# A minibinder against a clam universal stress protein

A tryptophan projects from a helix of the target, a universal stress protein Sll1388-like from Veneridae, beside a β-strand available for backbone pairing. The starting minibinder, 66 residues long, meets both features. All structures and effects described here come from computation, and none has been measured.

Target sequence: MAEGNAQRKVLIAMDGSKHATGAFEWFVKNMYKDSDTVIMVYCAESGDNLIQFSQLENPSVIPTMIAEHDKEVQKVLQTIDDIAKKHKVEHTVERLHQPAGESIVKAARDHKADIIVCGTRGLGVIRRTIMGSVSDYIVHHSHVPVLVCKLEDVTSE

Starting design: SSKKVQVIFQITDKDGDTLEEEFEVDQDQKDAVNEAFARYRNLKKSLKENGLEEIKLKLVLIVDLN

Structure prediction before any mutation:
Amino acid sequence: MAEGNAQRKVLIAMDGSKHATGAFEWFVKNMYKDSDTVIMVYCAESGDNLIQFSQLENPSVIPTMIAEHDKEVQKVLQTIDDIAKKHKVEHTVERLHQPAGESIVKAARDHKADIIVCGTRGLGVIRRTIMGSVSDYIVHHSHVPVLVCKLEDVTSE
Amino acid sequence: SSKKVQVIFQITDKDGDTLEEEFEVDQDQKDAVNEAFARYRNLKKSLKENGLEEIKLKLVLIVDLN
């Protein structure tokens, strides 16, 4: 019976921040197994503000704005891919669309992930004020275990 | 200060009523996480073996990277 469902699927929410990178690195150091399948997801910022403004003022700029946004997204996806390759982790990278919390939980369901890993900026104690809205949504709506990695931004005044 | 792991188990019955047990662990983070998952797997197996699959069990782990 040891071999029936050996491969674990791990979905890791990445946003290009040091919080998300820290979560990935902690997972790799402390939990990762060579049999794992790692699905790294990035939920790109919405272009809703660009679309609304361009439609009212000058719609001819819309294709250029979309192309520039897509280039920014591709750069983040490449950075995520590079991080995983540096750590020699077998992985896939997938772009998701807003809203981030819902899309991440849905992706975990669609991929049949066994765990969701996310990073968050954290101040103070974990249960009083701390998690960003995406992490909070994932914790409350996930159907599988959630690992939250808290990293406080230490910035000189 | 020592790095801590917060381990949260949530048990939700078929009516949506939730019981929550929370532990703060002051030991090696890797060991704490592994122990929490072992307990999660054992509880989930026990629920299935006793025909209580309608009971939802959720594990949330919070680790401090600082």

The binder's third strand pairs with the target from Val146 to Lys150, while its helix lies over the target's tryptophan, Trp26, and nearby Met31, Ile115 and Pro145. Replacements are always in the binder. Each mutant is made from, and compared with, the incumbent, the best design so far.

## Q29N, K30M, Y40L and I62L

This mutant ranks worse than the starting design, which remains the incumbent. In the binder's helix, the shorter Asn29 loses the hydrogen bond to the target's Trp26, and Met30 trades the target's Asn30 for Trp26 and Met31. Neighbouring Val33 loses both of those partners, although binder Gln27 and Val5 pick up Trp26. Helical Leu40 and third-strand Leu62 keep their predecessors' contacts. No single replacement can be blamed.

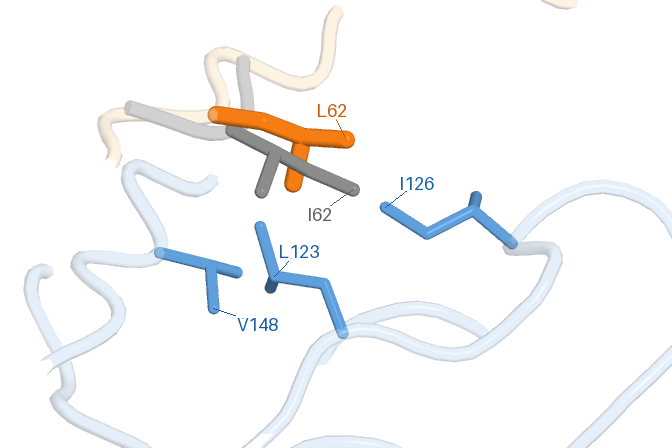
I62L beside the target's Leu123, Ile126 and Val148, with the old side chain gray, the new one orange and target residues blue. The close-ups each come from a single predicted structure, whose polar contacts are dashed; the text follows the consensus of the predictions, so the two can differ.

## K3L and K48R

Together these replacements are predicted to boost binding, and both are carried forward. Neither position, one in the N-terminal loop and one in the helix, touches the target steadily before or after. A salt bridge appears between binder Asp64 and target Lys150, but any influence of the replacements on it must be indirect.

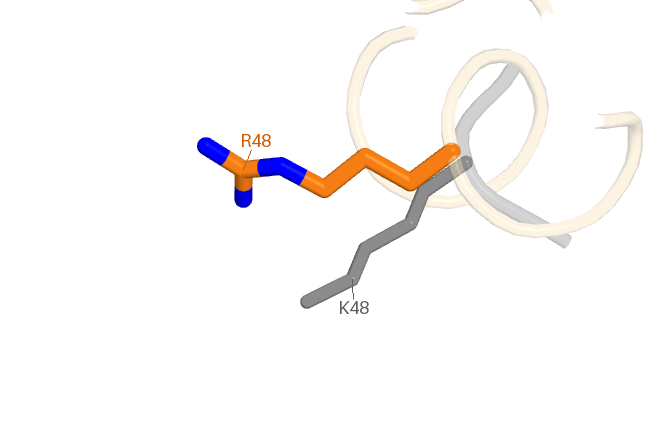
K48R, with no target residue near enough to be drawn.

## Y40M, L59W, D64W and N66Y

By the model, this mutant is far less likely to bind, and it is set aside. In the incumbent, helical Tyr40 and third-strand Leu59 rest on the target's Pro145, Asp64 pairs with Lys150, and terminal Asn66 meets Leu151 and Glu152. The mutant cannot be placed reliably, so its contacts are unknown. The new aromatic rings may overcrowd the paired strand.

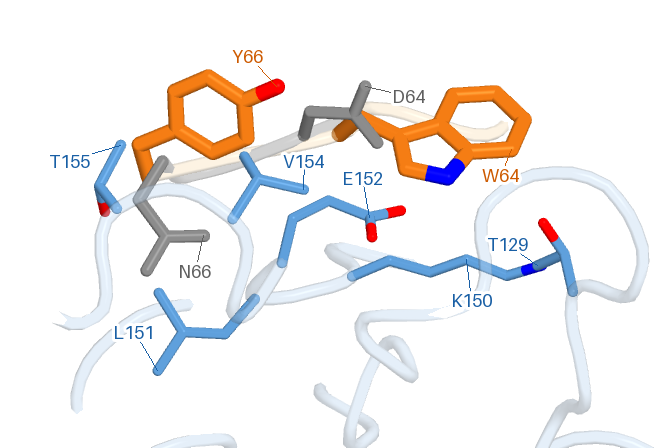
N66Y and D64W near the target's Lys150, Leu151 and Glu152.

## Y40N

Alone, Y40N ranks worse, so tyrosine stays. The small, polar asparagine only grazes the target's Pro145, and the binder's third strand loses side-chain contacts with Val148, Cys149 and Lys150. Aromatic rings pack well against proline, and removing this one probably loosens the helix's seat on the target.

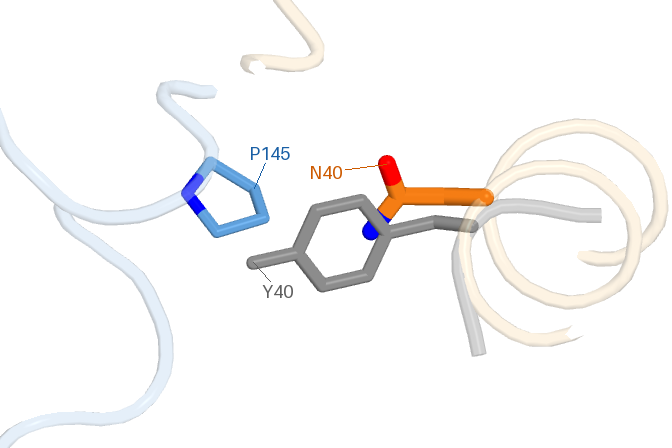
Y40N next to the target's Pro145.

## Q29H, F37A, V63T and D64R

The predicted effect is strongly negative, and the incumbent stands. The binder shifts on the target. In its helix, His29 loses the bond to Trp26, and Ala37 merely brushes Met31 where phenylalanine covered Met31, Ile115 and Pro145. In its third strand, Thr63 keeps the backbone pairing but loses Leu147, while Arg64 exchanges the target's Lys150 for Glu152. The new salt bridge apparently cannot make up for the other changes.

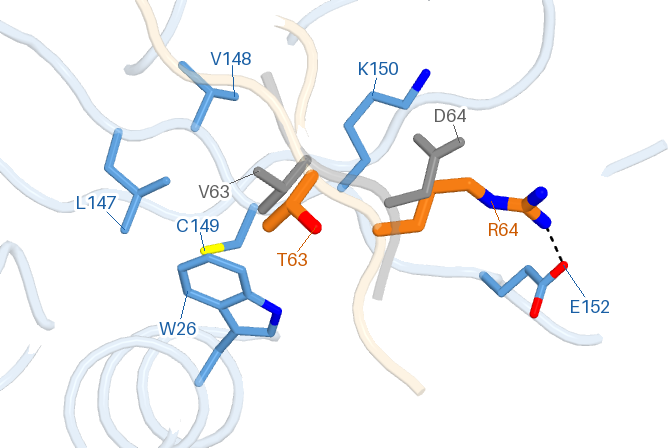
V63T and D64R near the target's Trp26, Leu147, Cys149, Lys150 and Glu152.

## K4P, L19A, L61I and L65I

This mutant ranks better and becomes the incumbent. The binder's loop position 4 and second-strand position 19 stay clear of the target. Third-strand Ile61 retains its backbone bonds and its contact with the target's Leu147. Just beyond the strand, Ile65 still meets Gly22, Trp26, Cys149 and Leu151, giving up only side-chain packing on Lys150. The contacts do not explain the gain, though β-branched isoleucine may favor the extended backbone that pairing requires.

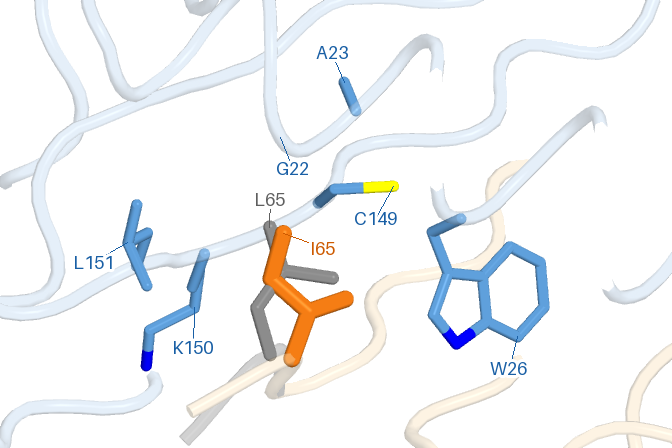
L65I among the target's Gly22, Trp26, Cys149 and Leu151.

## E22D, K30Q, V33F and L59F

These replacements are predicted to diminish binding sharply and are dropped. Second-strand Asp22 keeps the salt bridge to the target's Arg127, third-strand Phe59 stays on Pro145, and helical Gln30 adds a hydrogen bond to the backbone of the target's Asn30. Helical Phe33 extends to Ile115, while binder Phe37 leaves Met31 and gains Arg8. The adjacent rings may be competing for one hydrophobic patch.

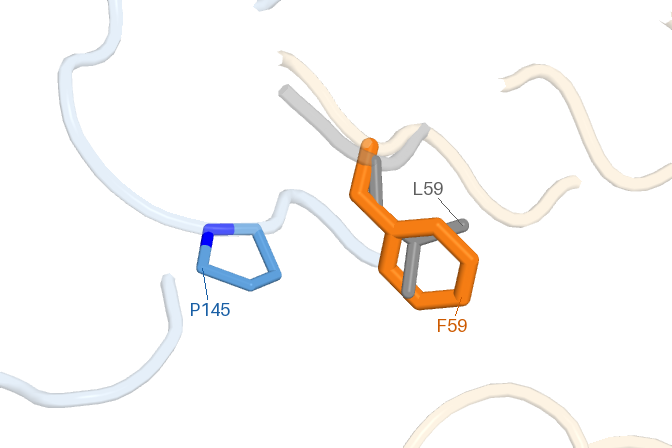
L59F against the target's Pro145.

## Q6L

Q6L leaves the ranking essentially unchanged and is not adopted. On the binder's first strand, glutamine only skims the target's Ile126, whereas leucine packs against Ile126 and Arg127. Binder Pro4 also reaches Ile126, while Ile62 loses Lys150. Extra nonpolar contact with this target loop seems to be worth little.

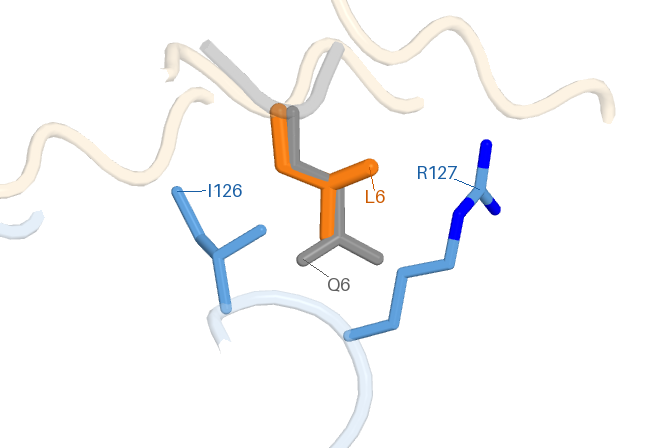
Q6L beside the target's Ile126 and Arg127.

## F37I, Y40R, L59W and D64E

The mutant ranks far worse, leaving the incumbent in place. In the binder's helix, Ile37 loses the target's Pro145 and scarcely reaches Met31 or Ile115. Arg40 and third-strand Trp59 both still touch Pro145, but binder Lys58 loses its bond to the backbone of Val139. Glu64 lies closer against Lys150 than aspartate did, yet approaches the like-charged Glu152. Poorer packing and repulsion could both contribute.

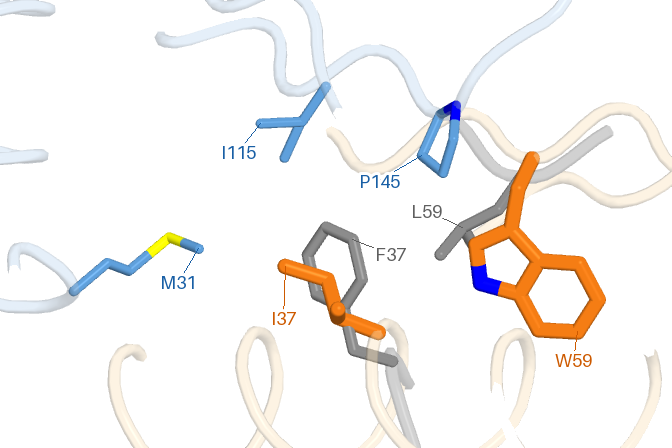
L59W and F37I near the target's Met31, Ile115 and Pro145.

## F37W

By the model, F37W makes the binder more likely to bind, and it is kept. From the middle of the helix, tryptophan preserves phenylalanine's contacts with the target's Met31, Ile115 and Pro145 and reaches on to Arg8 and Asp114. Binder Asn34 and Lys58 gain hydrogen bonds to the backbones of target Asn30 and Ser142, respectively, though Val63 loses Leu147. The broad indole probably covers this hydrophobic patch and its charged rim more completely.

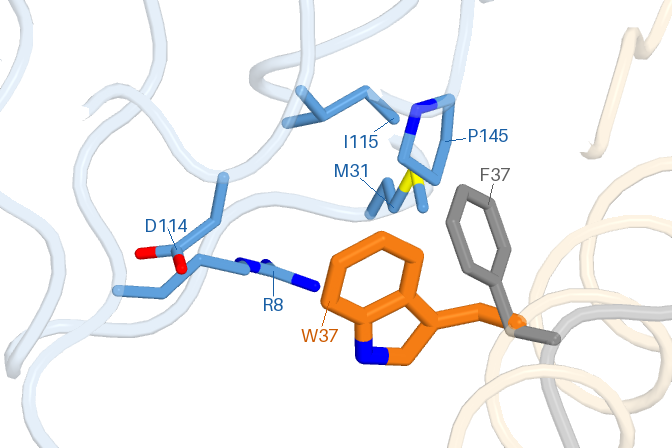
F37W among the target's Arg8, Met31, Asp114, Ile115 and Pro145.

## N42R

The predicted effect of N42R is neutral, and asparagine is retained. Neither side chain at this helical position makes lasting contact with the target. The salt bridge from binder Asp64 to target Lys150 reappears without benefit, suggesting that it counts for little by itself.

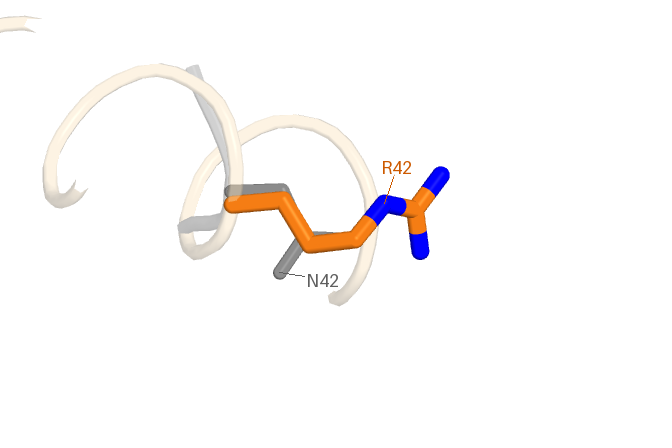
N42R, with no target residue within drawing range.

## I61F and I65W

This pair is predicted to diminish binding greatly, so both isoleucines remain. Third-strand Phe61 keeps Leu147 and reaches the target's Met31, which binder Trp37 loses. In the terminal loop, Trp65 has the same partners as isoleucine, but neighbouring Asn66 loses its packing on the target's Leu151 and its backbone bond with Glu152. The larger rings appear to displace contacts that were already well arranged.

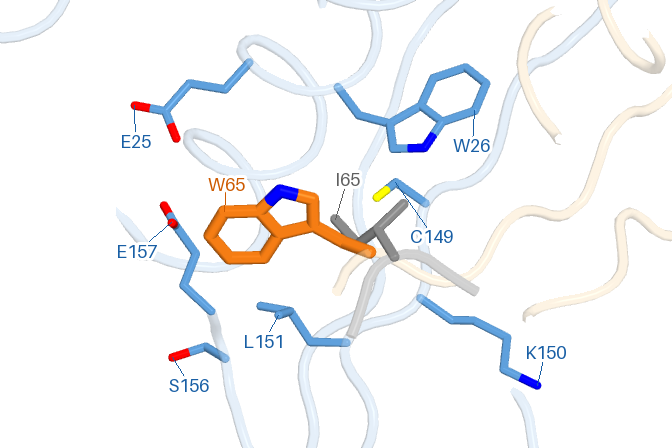
I65W beside the target's Trp26, Cys149, Lys150 and Leu151.

## E24W and N34Y

This mutant ranks worse and is discarded. On the binder's second strand, Glu24 only brushes the target's Arg127, and Trp24 does no more with Ile126. In the helix, Tyr34 gives up asparagine's hydrogen bond to the backbone of target Asn30 and finds no steady partner. Both rings therefore add hydrophobic surface that the target hardly uses.

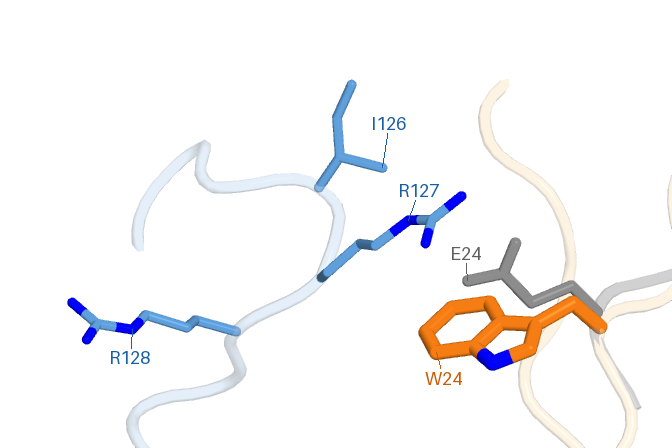
E24W near the target's Ile126, Arg127 and Arg128.

## E22K, W37L, L43I and V63I

Predicted binding is about the same, and the incumbent is retained. Second-strand Lys22 loses glutamate's faint contact with the target's Arg128, and helical position 43 remains away from the target. Leu37 keeps only Ile115 and Pro145, and the bonds gained with tryptophan disappear. Third-strand Ile63, however, adds the target's Leu147 to Trp26 and Cys149. Better packing there may offset the smaller residue at 37, although neither replacement is tested alone.

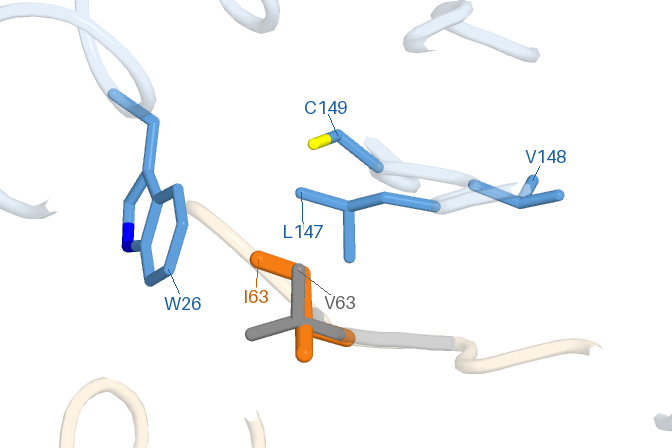
V63I among the target's Trp26, Leu147, Val148 and Cys149.

## P4W and L59I

The predicted effect is negative, and neither replacement is kept. In the binder's N-terminal loop, where proline makes no steady contact, Trp4 just grazes the target's Arg127 and Lys150. Third-strand Ile59 preserves leucine's packing on Pro145 and backbone bond to Val146. These contacts offer no clear cause for the decline.

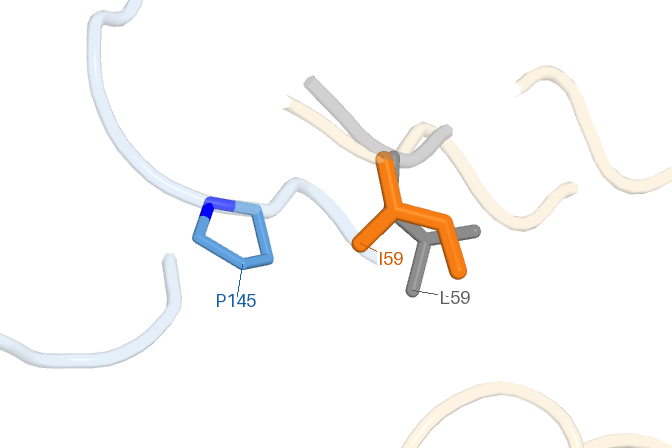
L59I next to the target's Pro145.

## L3M, E24D, V33F and V63T

This mutant is much less likely to bind, by the model, and the incumbent holds. The binder's loop Met3 and second-strand Asp24 have no steady target partners. Helical Phe33 trades the target's Trp26 for Ile115, while binder Trp37 loses Met31 and Asn34 loses its hydrogen bond, again suggesting crowding. Third-strand Thr63 keeps valine's contacts but brings a hydroxyl into nonpolar surroundings.

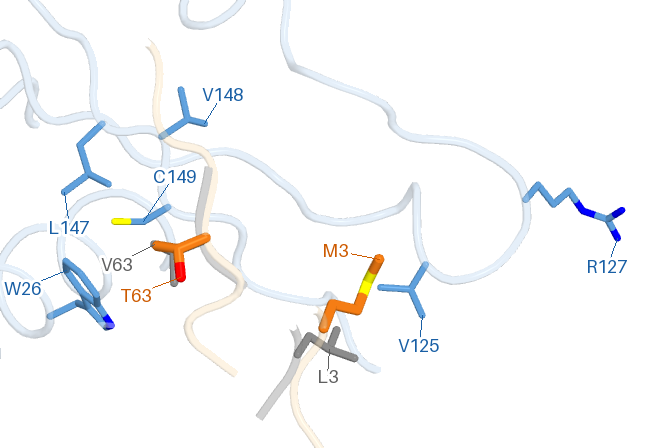
V63T and L3M, with the target's Trp26, Val125, Arg127, Leu147 and Cys149.

## The resulting design

The best design carries K3L, K4P, L19A, F37W, K48R, L61I and L65I. It ranks far better than the start, and its interface is predicted with confidence.

Final sequence: SSLPVQVIFQITDKDGDTAEEEFEVDQDQKDAVNEAWARYRNLKKSLRENGLEEIKLKLVIIVDIN

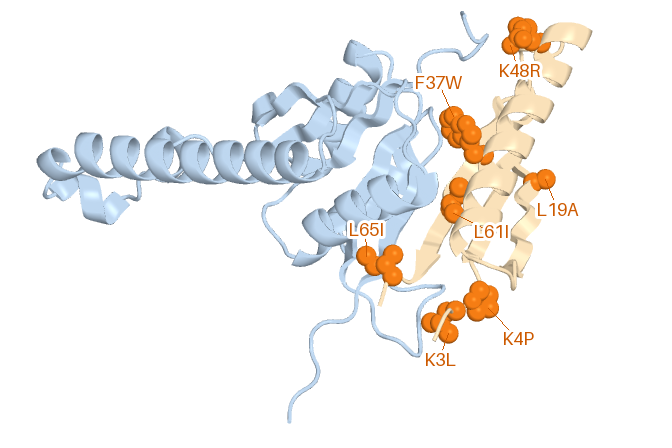
The whole complex, with the target pale blue, the binder pale orange and side chains that differ from the start as orange spheres.

## What the target wants

The predictions favor a binder strand that pairs with the target from Val146 to Lys150 and carries moderately sized aliphatic side chains: Leu59, Ile61 and Val63, followed by Ile65. Isoleucine may also serve at 63. Binder Lys58 and Asn66 add hydrogen bonds to the target's backbone at either end.

On the binder's helix, they favor Gln29 bonding to the target's Trp26, a compact Val33 between Trp26 and Met31, and Asn34 bonding to the backbone of Asn30. The clearest single preferences are tryptophan over phenylalanine at 37, spanning the patch around the target's Ile115, and tyrosine over asparagine at 40, against Pro145.

The predictions argue against aromatic rings at binder positions 33, 59, 61 and 65, threonine at 63, and alanine or isoleucine at 37, although each was tried only alongside other replacements. Added contact with the target's Ile126 and Arg127 brings no evident gain. Extra bulk appears useful where it extends existing packing, and costly where it displaces a neighbour.